Substitutions in a minibinder against a Moorena arabinose-binding domain

Target sequence: MEKEMMNSSFQSVNYPDRYIRHKGFMFYIEPIRSELDQQDASFVLVPGLDNEAYFSFRSVNYPDHFLRHQNYEIKLHTSDGSDLFRKDATFKIVPGLYGNGGFSFESINYPGYYIRHQNYQLYLHQSDGSELFKRDTTFSIVKGFIQ

Starting binder sequence: MKDKPFKVEILEKKGDKYKARVTASNGEVKEMDLEIEGDLVIVTLSDGFKDPKYNYTLALLAALAVAPGANFELIQ

The predicted pose of the binder on its target:
Amino acid sequence: MEKEMMNSSFQSVNYPDRYIRHKGFMFYIEPIRSELDQQDASFVLVPGLDNEAYFSFRSVNYPDHFLRHQNYEIKLHTSDGSDLFRKDATFKIVPGLYGNGGFSFESINYPGYYIRHQNYQLYLHQSDGSELFKRDTTFSIVKGFIQ
Amino acid sequence: MKDKPFKVEILEKKGDKYKARVTASNGEVKEMDLEIEGDLVIVTLSDGFKDPKYNYTLALLAALAVAPGANFELIQ
């Protein structure tokens, strides 16, 4: 039976009651409660805008918007068609840096930089090798709250 | 939307063993065998994609299709 790819949500491994969600076109990890929270926390893994062998993250409730880094913050934006935007929105999904399962999201144009939470907001930061950084960058990829 | 999604099709399920057909965004198709062992999905791909970057990508997507939230290991 043929099956289209399901929507995904991203659970923090060190704050397992929190999931990646957009809010005000910025990104956070938060508990997901309302239907709006569920929509904000649901994404489609699509072929990367800069490299189809990697990934971009398209919002379910803003279906022309993608997760991208800008000024080391993580933002939800529409593509402006530029090469820069395509690169900023393309990530490798790699084994979680914490090493106990899960996944981390490495920028293709900033090698060694990963999506991480800090004070419950998402940033693009370079690994410092610390256990905290490894935990902050590790997420489970789960069935999206909205299908 | 202009993006062509990845495709994962479960062809067989026998207990904790699965066979999947995966389609890369460039249209290339491969088959993978999957076995759930506890919290791990073991994905076997004996005949890899022409661009090997797709091997991990499609194995990840296949593992998520059979067991969301699980970890996985790719064997080639």
């Amino acid at each position: 039976m043929e099956k289209e790819m399901m929507n995904s949500s991203f659970q923090s491994v060190n704050y397992p009651d929190r999931y990646i969600r957009h809010k005000g076109f910025m990104f956070y990890i938060e508990p997901i409660r309302s239907e709006l929270d569920q929509q904000d926390a649901s994404f489609v893994l699509v072929p990367g805008l800069d490299n189809e062998a990697y990934f971009s993250f398209r919002s379910v409730n803003y279906p022309d918007h993608f997760l991208r880094h800008q000024n080391y913050e993580i933002k939800l934006h529409t593509s402006d068609g530029s090469d820069l935007f395509r690169k900023d929105a393309t990530f490798k999904i790699v084994p979680g840096l914490y090493g106990n399962g899960g996944f981390s999201f490495e920028s293709i144009n900033y090698p060694g930089y990963y999506i991480r939470h800090q004070n419950y907001q998402l940033y693009l930061h370079q690994s410092d090798g610390s256990e905290l950084f490894k935990r902050d960058t590790t997420f489970s990829i789960v069935k999206g709250f909205i299908q | 939307m202009k993006d062509k999604p990845f495709k994962v099709e479960i062809l067989e399920k026998k207990g904790d063993k699965y066979k999947a057909r995966v389609t890369a965004s460039n249209g290339e198709v491969k088959e993978m065998d999957l076995e759930i062992e506890g919290d791990l999905v073991i994905v076997t791909l004996s005949d890899g994609f022409k661009d090997p970057k797709y091997n991990y990508t499609l194995a990840l997507l296949a593992a998520l299709a059979v067991a969301p939230g699980a970890n996985f290991e790719l064997i080639q």

The target is an alpha-L-arabinofuranosidase B arabinose-binding domain-containing protein from Moorena. The site is a hydrophobic patch on its strands, including Phe55, Ile93, Phe103 and Ile141, bordered by its N-terminus and by loops at Glu52 to Tyr54 and Gly101 to Gly102. The 76-residue binder lays a helix across the patch, with loops and strands reaching the edges. All structures and outcomes here are a model's predictions, plausible but not verified by experiment. Each variant is made from, and compared with, the best design so far, called the incumbent.

The first variant puts methionine in place of the binder's Ile10 and tyrosine in place of Pro68, and it is a large predicted loss. In the starting design, Ile10 makes a backbone hydrogen bond with target Met1, and Pro68 rests against target Lys143. The model cannot place the variant reliably. Methionine keeps the same backbone groups, so losing proline's restraint on the loop is a plausible cause, though neither substitution is tested alone.

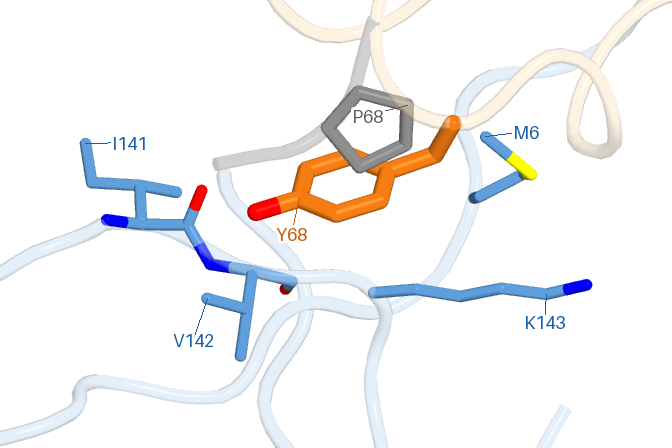
Tyrosine in place of Pro68, overlaid on the earlier pose near target Met6 and Lys143, with the old side chain gray, the new one orange and target residues blue. Here and below, any dashes link polar atoms that lie close in one sampled model; the text counts only contacts that most of the models share.

With asparagine in place of binder Tyr54 and histidine in place of Asn71, the design is far less likely to bind, by the model. The helix's Tyr54 lies against target Glu52 and Ala53, while Asn71, on a strand, touches target Gly101 and hydrogen-bonds to the backbone of Gly102. No dependable arrangement emerges. Asparagine may cover too little surface, or histidine may miss the hydrogen bond.

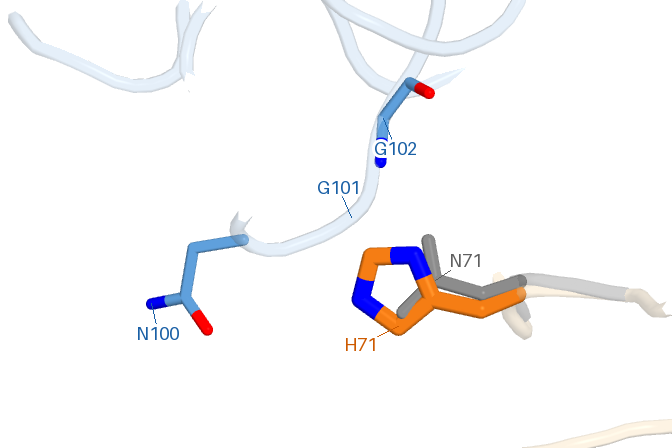
Histidine in place of Asn71, overlaid on the earlier pose beside target Asn100, Gly101 and Gly102.

Tyrosine in place of binder Phe72, on its own, gives a large predicted loss. This strand residue sits against target Phe103, and adding just a hydroxyl leaves the docking uncertain. The likely inference is that this nonpolar contact offers the hydroxyl no room or no partner.

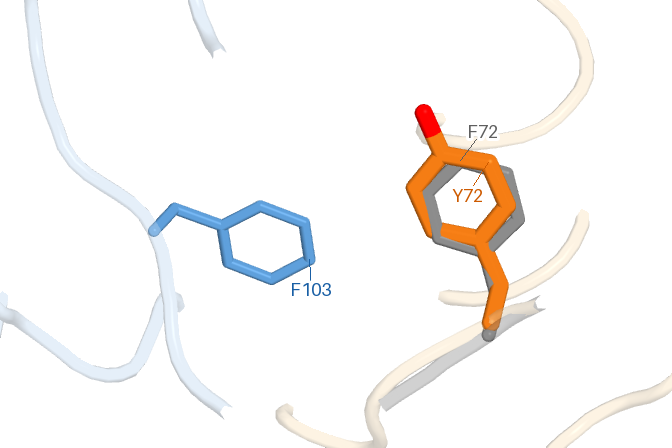
Tyrosine in place of Phe72, overlaid on the earlier pose beside target Phe103.

Next come phenylalanine in place of binder Leu64 and isoleucine in place of Gly69, for a steep predicted loss. Both original residues meet target Ile141, Leu64 from the helix and Gly69 through a backbone hydrogen bond from a loop. The variant has no trustworthy placement. The ring may crowd the interface, or isoleucine may resist a backbone shape that glycine adopts easily.

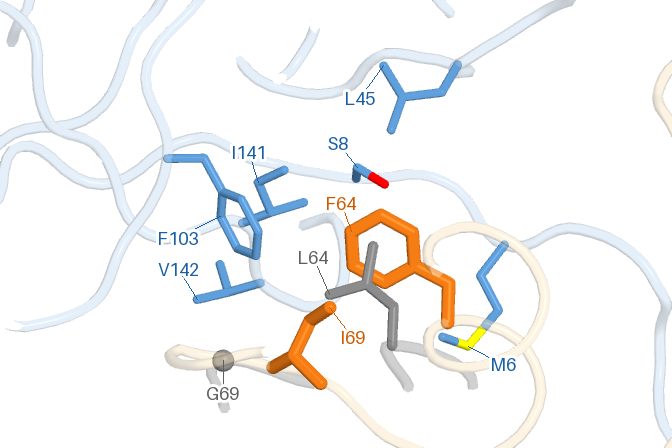
Phenylalanine in place of Leu64 and isoleucine in place of Gly69, with target Met6, Phe103, Ile141 and Val142.

Valine in place of binder Pro5, with proline in place of Lys53, gives a predicted gain and becomes the incumbent. Loop position 5 only grazes target Pro47 before and after, and helix position 53 stays against target Ala53 and Tyr54. Elsewhere, binder Pro68 picks up target Met6. The local contacts do not explain the gain, although proline may steady the beginning of the helix.

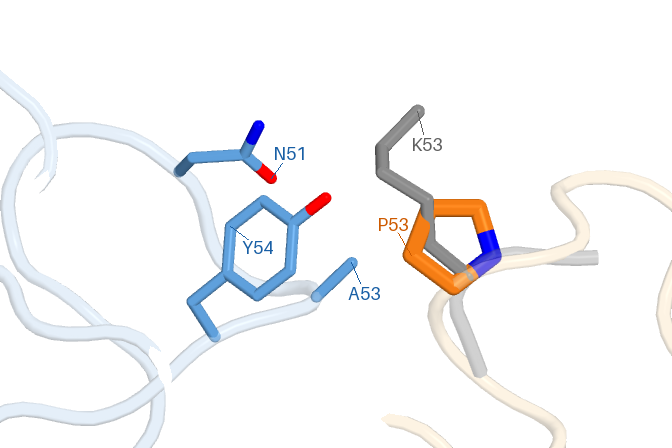
Proline in place of Lys53, with target Asn51, Ala53 and Tyr54.

Phenylalanine in place of binder Tyr54 and isoleucine in place of Phe72 make binding much less likely, by the model. The first removes a hydroxyl from the ring beside target Glu52 and Ala53, and the second removes the ring that meets target Phe103. Either could matter, but the modelled complex is too uncertain to supply new contacts.

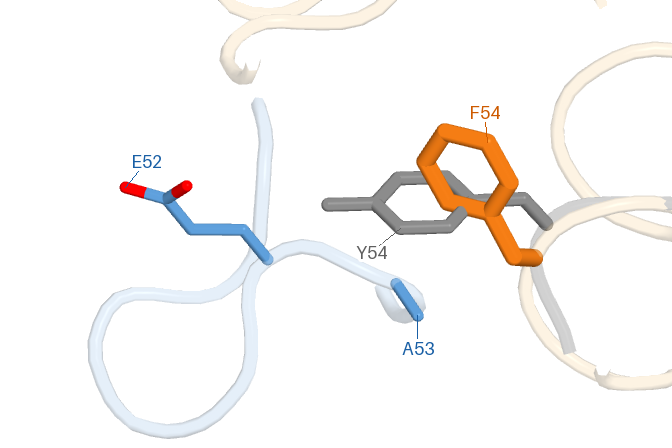
Phenylalanine in place of binder Tyr54, overlaid on the earlier pose near target Glu52 and Ala53.

Within the binder's helix, tryptophan in place of Tyr56 and glutamine in place of Leu61 bring a large predicted loss. Tyr56 only brushes the target around Pro95, whereas Leu61 nestles against target Met5, Leu45 and Phe55. The model no longer settles on a placement. A polar amide probably suits those greasy neighbours poorly, though tryptophan's bulk may contribute.

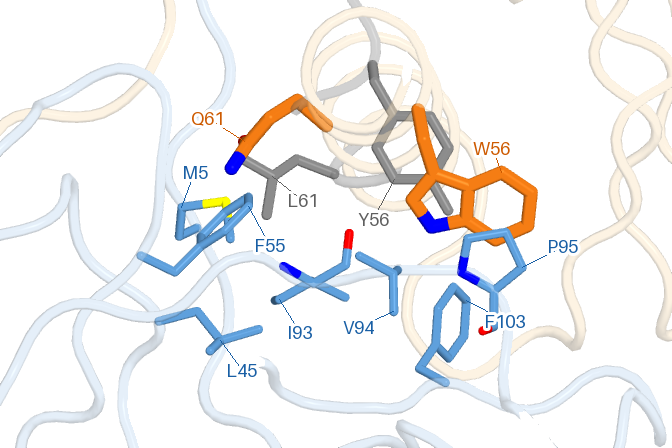
Tryptophan in place of Tyr56 and glutamine in place of Leu61, with target Met5, Leu45, Phe55 and Pro95.

A variant with leucine in place of binder Phe6 and valine in place of Thr57 is far less likely to bind, by the model. Phe6 reaches from a loop to target Val46, Pro47 and Phe55. Thr57, in the helix, touches that same Phe55 and hydrogen-bonds to the backbone of target Ala53. Valine's side chain cannot make this bond, which may explain the unreliable docking, but the ring at position 6 is lost too.

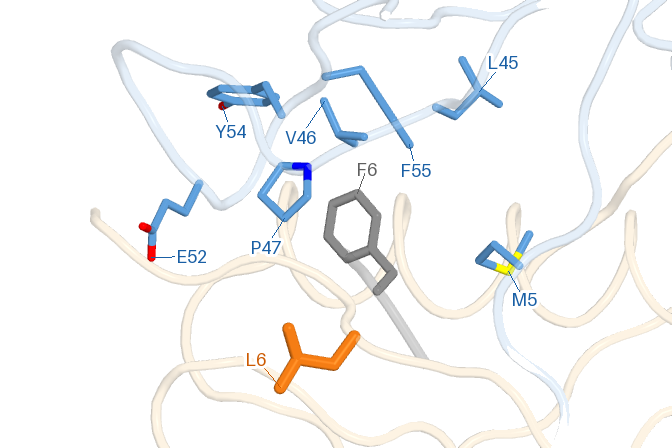
Leucine in place of Phe6, overlaid on the earlier pose near target Val46, Pro47 and Phe55.

Putting phenylalanine in place of binder Leu60 and serine in place of Asn71 produces a large predicted loss. The new ring on the helix keeps leucine's contacts with target Phe55, Ile93 and Phe103 and adds Leu45 and Ile141. Serine still touches target Gly101 but loses the hydrogen bond to Gly102, and binder Pro68 leaves target Met6. Wider contact need not mean better fit: the missing bond or crowding by the ring may outweigh it.

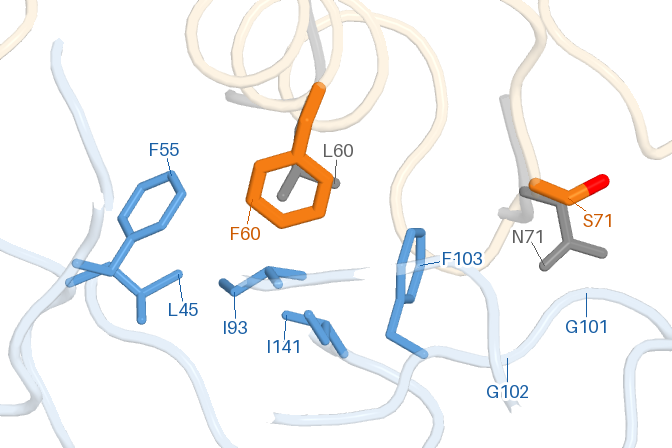
Phenylalanine in place of Leu60 and serine in place of Asn71, with target Phe55, Ile93, Gly102 and Phe103.

Tyrosine in place of binder Phe6, alongside phenylalanine in place of Leu64, is a heavy predicted loss. Tyr6 keeps target Pro47, trades Val46 and Phe55 for Met5, and hydrogen-bonds to the backbone of Glu52. Phe64 meets target Met6, Val142 and Lys143 instead of Ile141. Binder Leu60 also loses target Phe55, and Pro68 loses target Met6, suggesting that the added bulk shifts the binder on the patch.

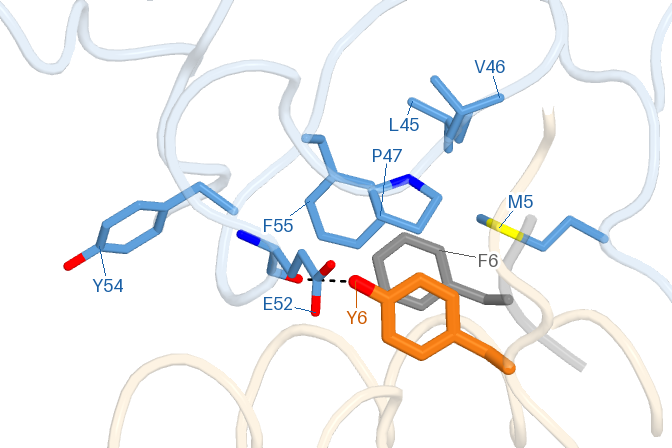
Tyrosine in place of Phe6, with target Met5, Pro47, Glu52 and Phe55.

Pairing tyrosine in place of binder Phe6 with histidine in place of Leu64 also makes binding far less likely, by the model. This time no credible complex forms. Histidine may be too polar for leucine's spot against target Ile141, but both pairings share Tyr6, so position 64 cannot take the blame alone.

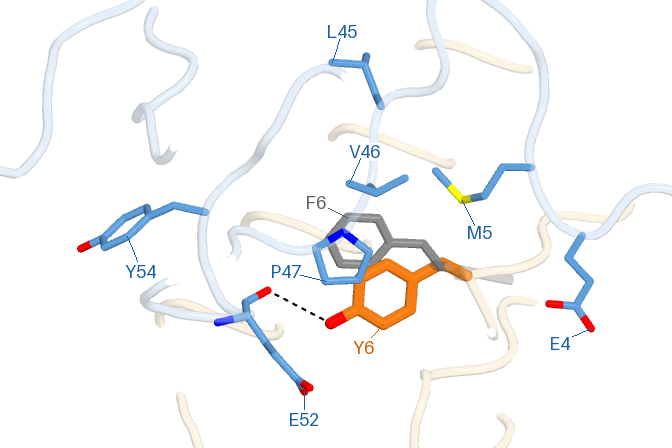
Tyrosine in place of Phe6, with target Glu4, Met5, Pro47 and Glu52.

Histidine in place of binder Phe6 and glutamate in place of Asp51 make the design more likely to bind, by the model, and both join the incumbent. His6 keeps target Pro47, gives up Val46 and Phe55, and hydrogen-bonds to the backbone of Glu52. Loop residue 51 goes from skimming target Ala53 to having no consistent contact. Tyrosine also bonds to Glu52 in a losing variant, so that bond is no guarantee. Histidine may supply it with less bulk, but its effect is not separated from that of Glu51.

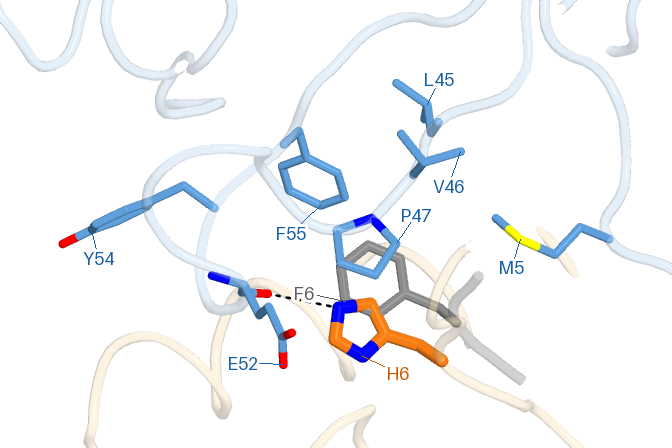
Histidine in place of Phe6, with target Val46, Pro47, Glu52 and Phe55.

Valine in place of binder Thr57, now alone, is a large predicted loss. Valine has nearly threonine's shape, with a methyl where the hydroxyl was, yet the model cannot dock it with any certainty. This points to the hydrogen bond with target Ala53 as something that nonpolar contact with Phe55 cannot replace.

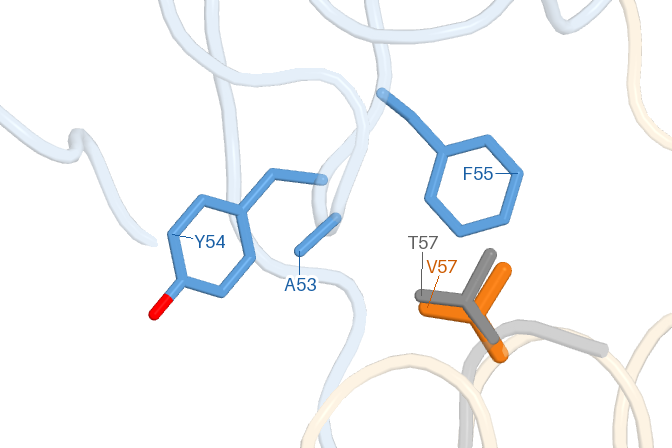
Valine in place of Thr57, with target Ala53, Tyr54 and Phe55.

Isoleucine in place of binder His6, with phenylalanine in place of Tyr56, leaves the design much less likely to bind, by the model. Isoleucine cannot reproduce histidine's hydrogen bond to target Glu52, and position 56, which now rests on target Pro95, loses its hydroxyl. The resulting placement is doubtful, and either change could be responsible.

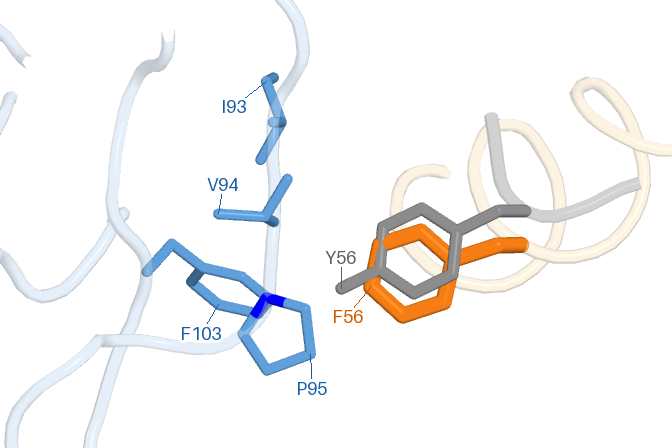
Phenylalanine in place of Tyr56, with target Ile93, Val94, Pro95 and Phe103.

Serine in place of binder Thr57 yields a predicted gain and is carried forward. It retains both the hydrogen bond to the backbone of target Ala53 and the contact with Phe55. Set beside valine, this suggests that the hydroxyl matters and the methyl is dispensable. The unchanged contacts do not show why serine beats threonine, though a smaller residue may seat more easily.

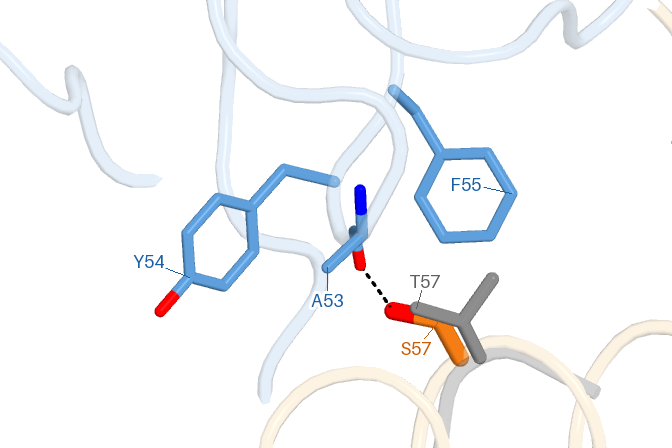
Serine in place of Thr57, with target Ala53, Tyr54 and Phe55.

Proline in place of binder Leu61 causes a large predicted loss. Leucine lies against target Phe55, and the variant finds no convincing position on the target. Proline lacks a backbone amide hydrogen, so this far into the helix, unlike at position 53, it probably disrupts the fold as well as removing leucine's contact.

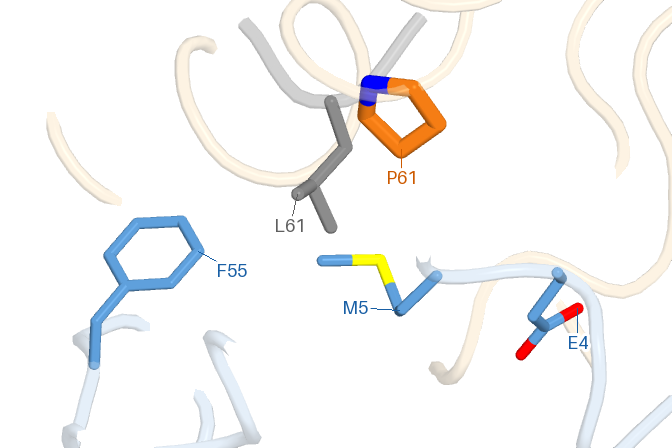
Proline in place of Leu61, with target Glu4, Met5 and Phe55.

The best design overall carries Val5, His6, Glu51, Pro53 and Ser57, and is a large predicted gain over the start. Its sequence is: MKDKVHKVEILEKKGDKYKARVTASNGEVKEMDLEIEGDLVIVTLSDGFKEPPYNYSLALLAALAVAPGANFELIQ

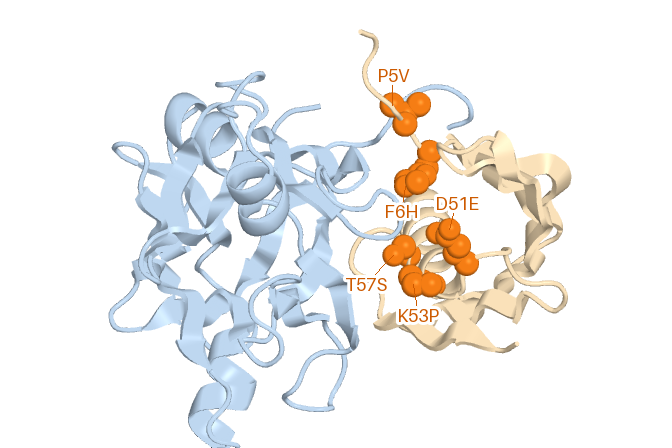
The final complex, with the target pale blue, the binder pale orange and side chains that differ from the start as orange spheres.

Against this target, the predictions favor a helix with moderately sized hydrophobic side chains: binder Leu60 on target Ile93 and Phe103, Leu61 on Phe55, and Leu64 on Ile141. Beside them, binder position 72 does best as phenylalanine against target Phe103. The clearest polar preference is a small hydroxyl side chain at binder position 57, serine ahead of threonine, reaching the backbone of target Ala53.

On weaker evidence from paired substitutions, the predictions also favor hydrogen bonds to the target's backbone around the rim: binder His6 to Glu52, Gly69 to Ile141, and Asn71 to Gly102. The same caveat applies to the binder's prolines at 53 and 68 and tyrosines at 54 and 56. The model argues most directly against valine at 57, tyrosine at 72 and proline at 61, and more tentatively against replacing the helix's interface leucines with aromatic or polar residues.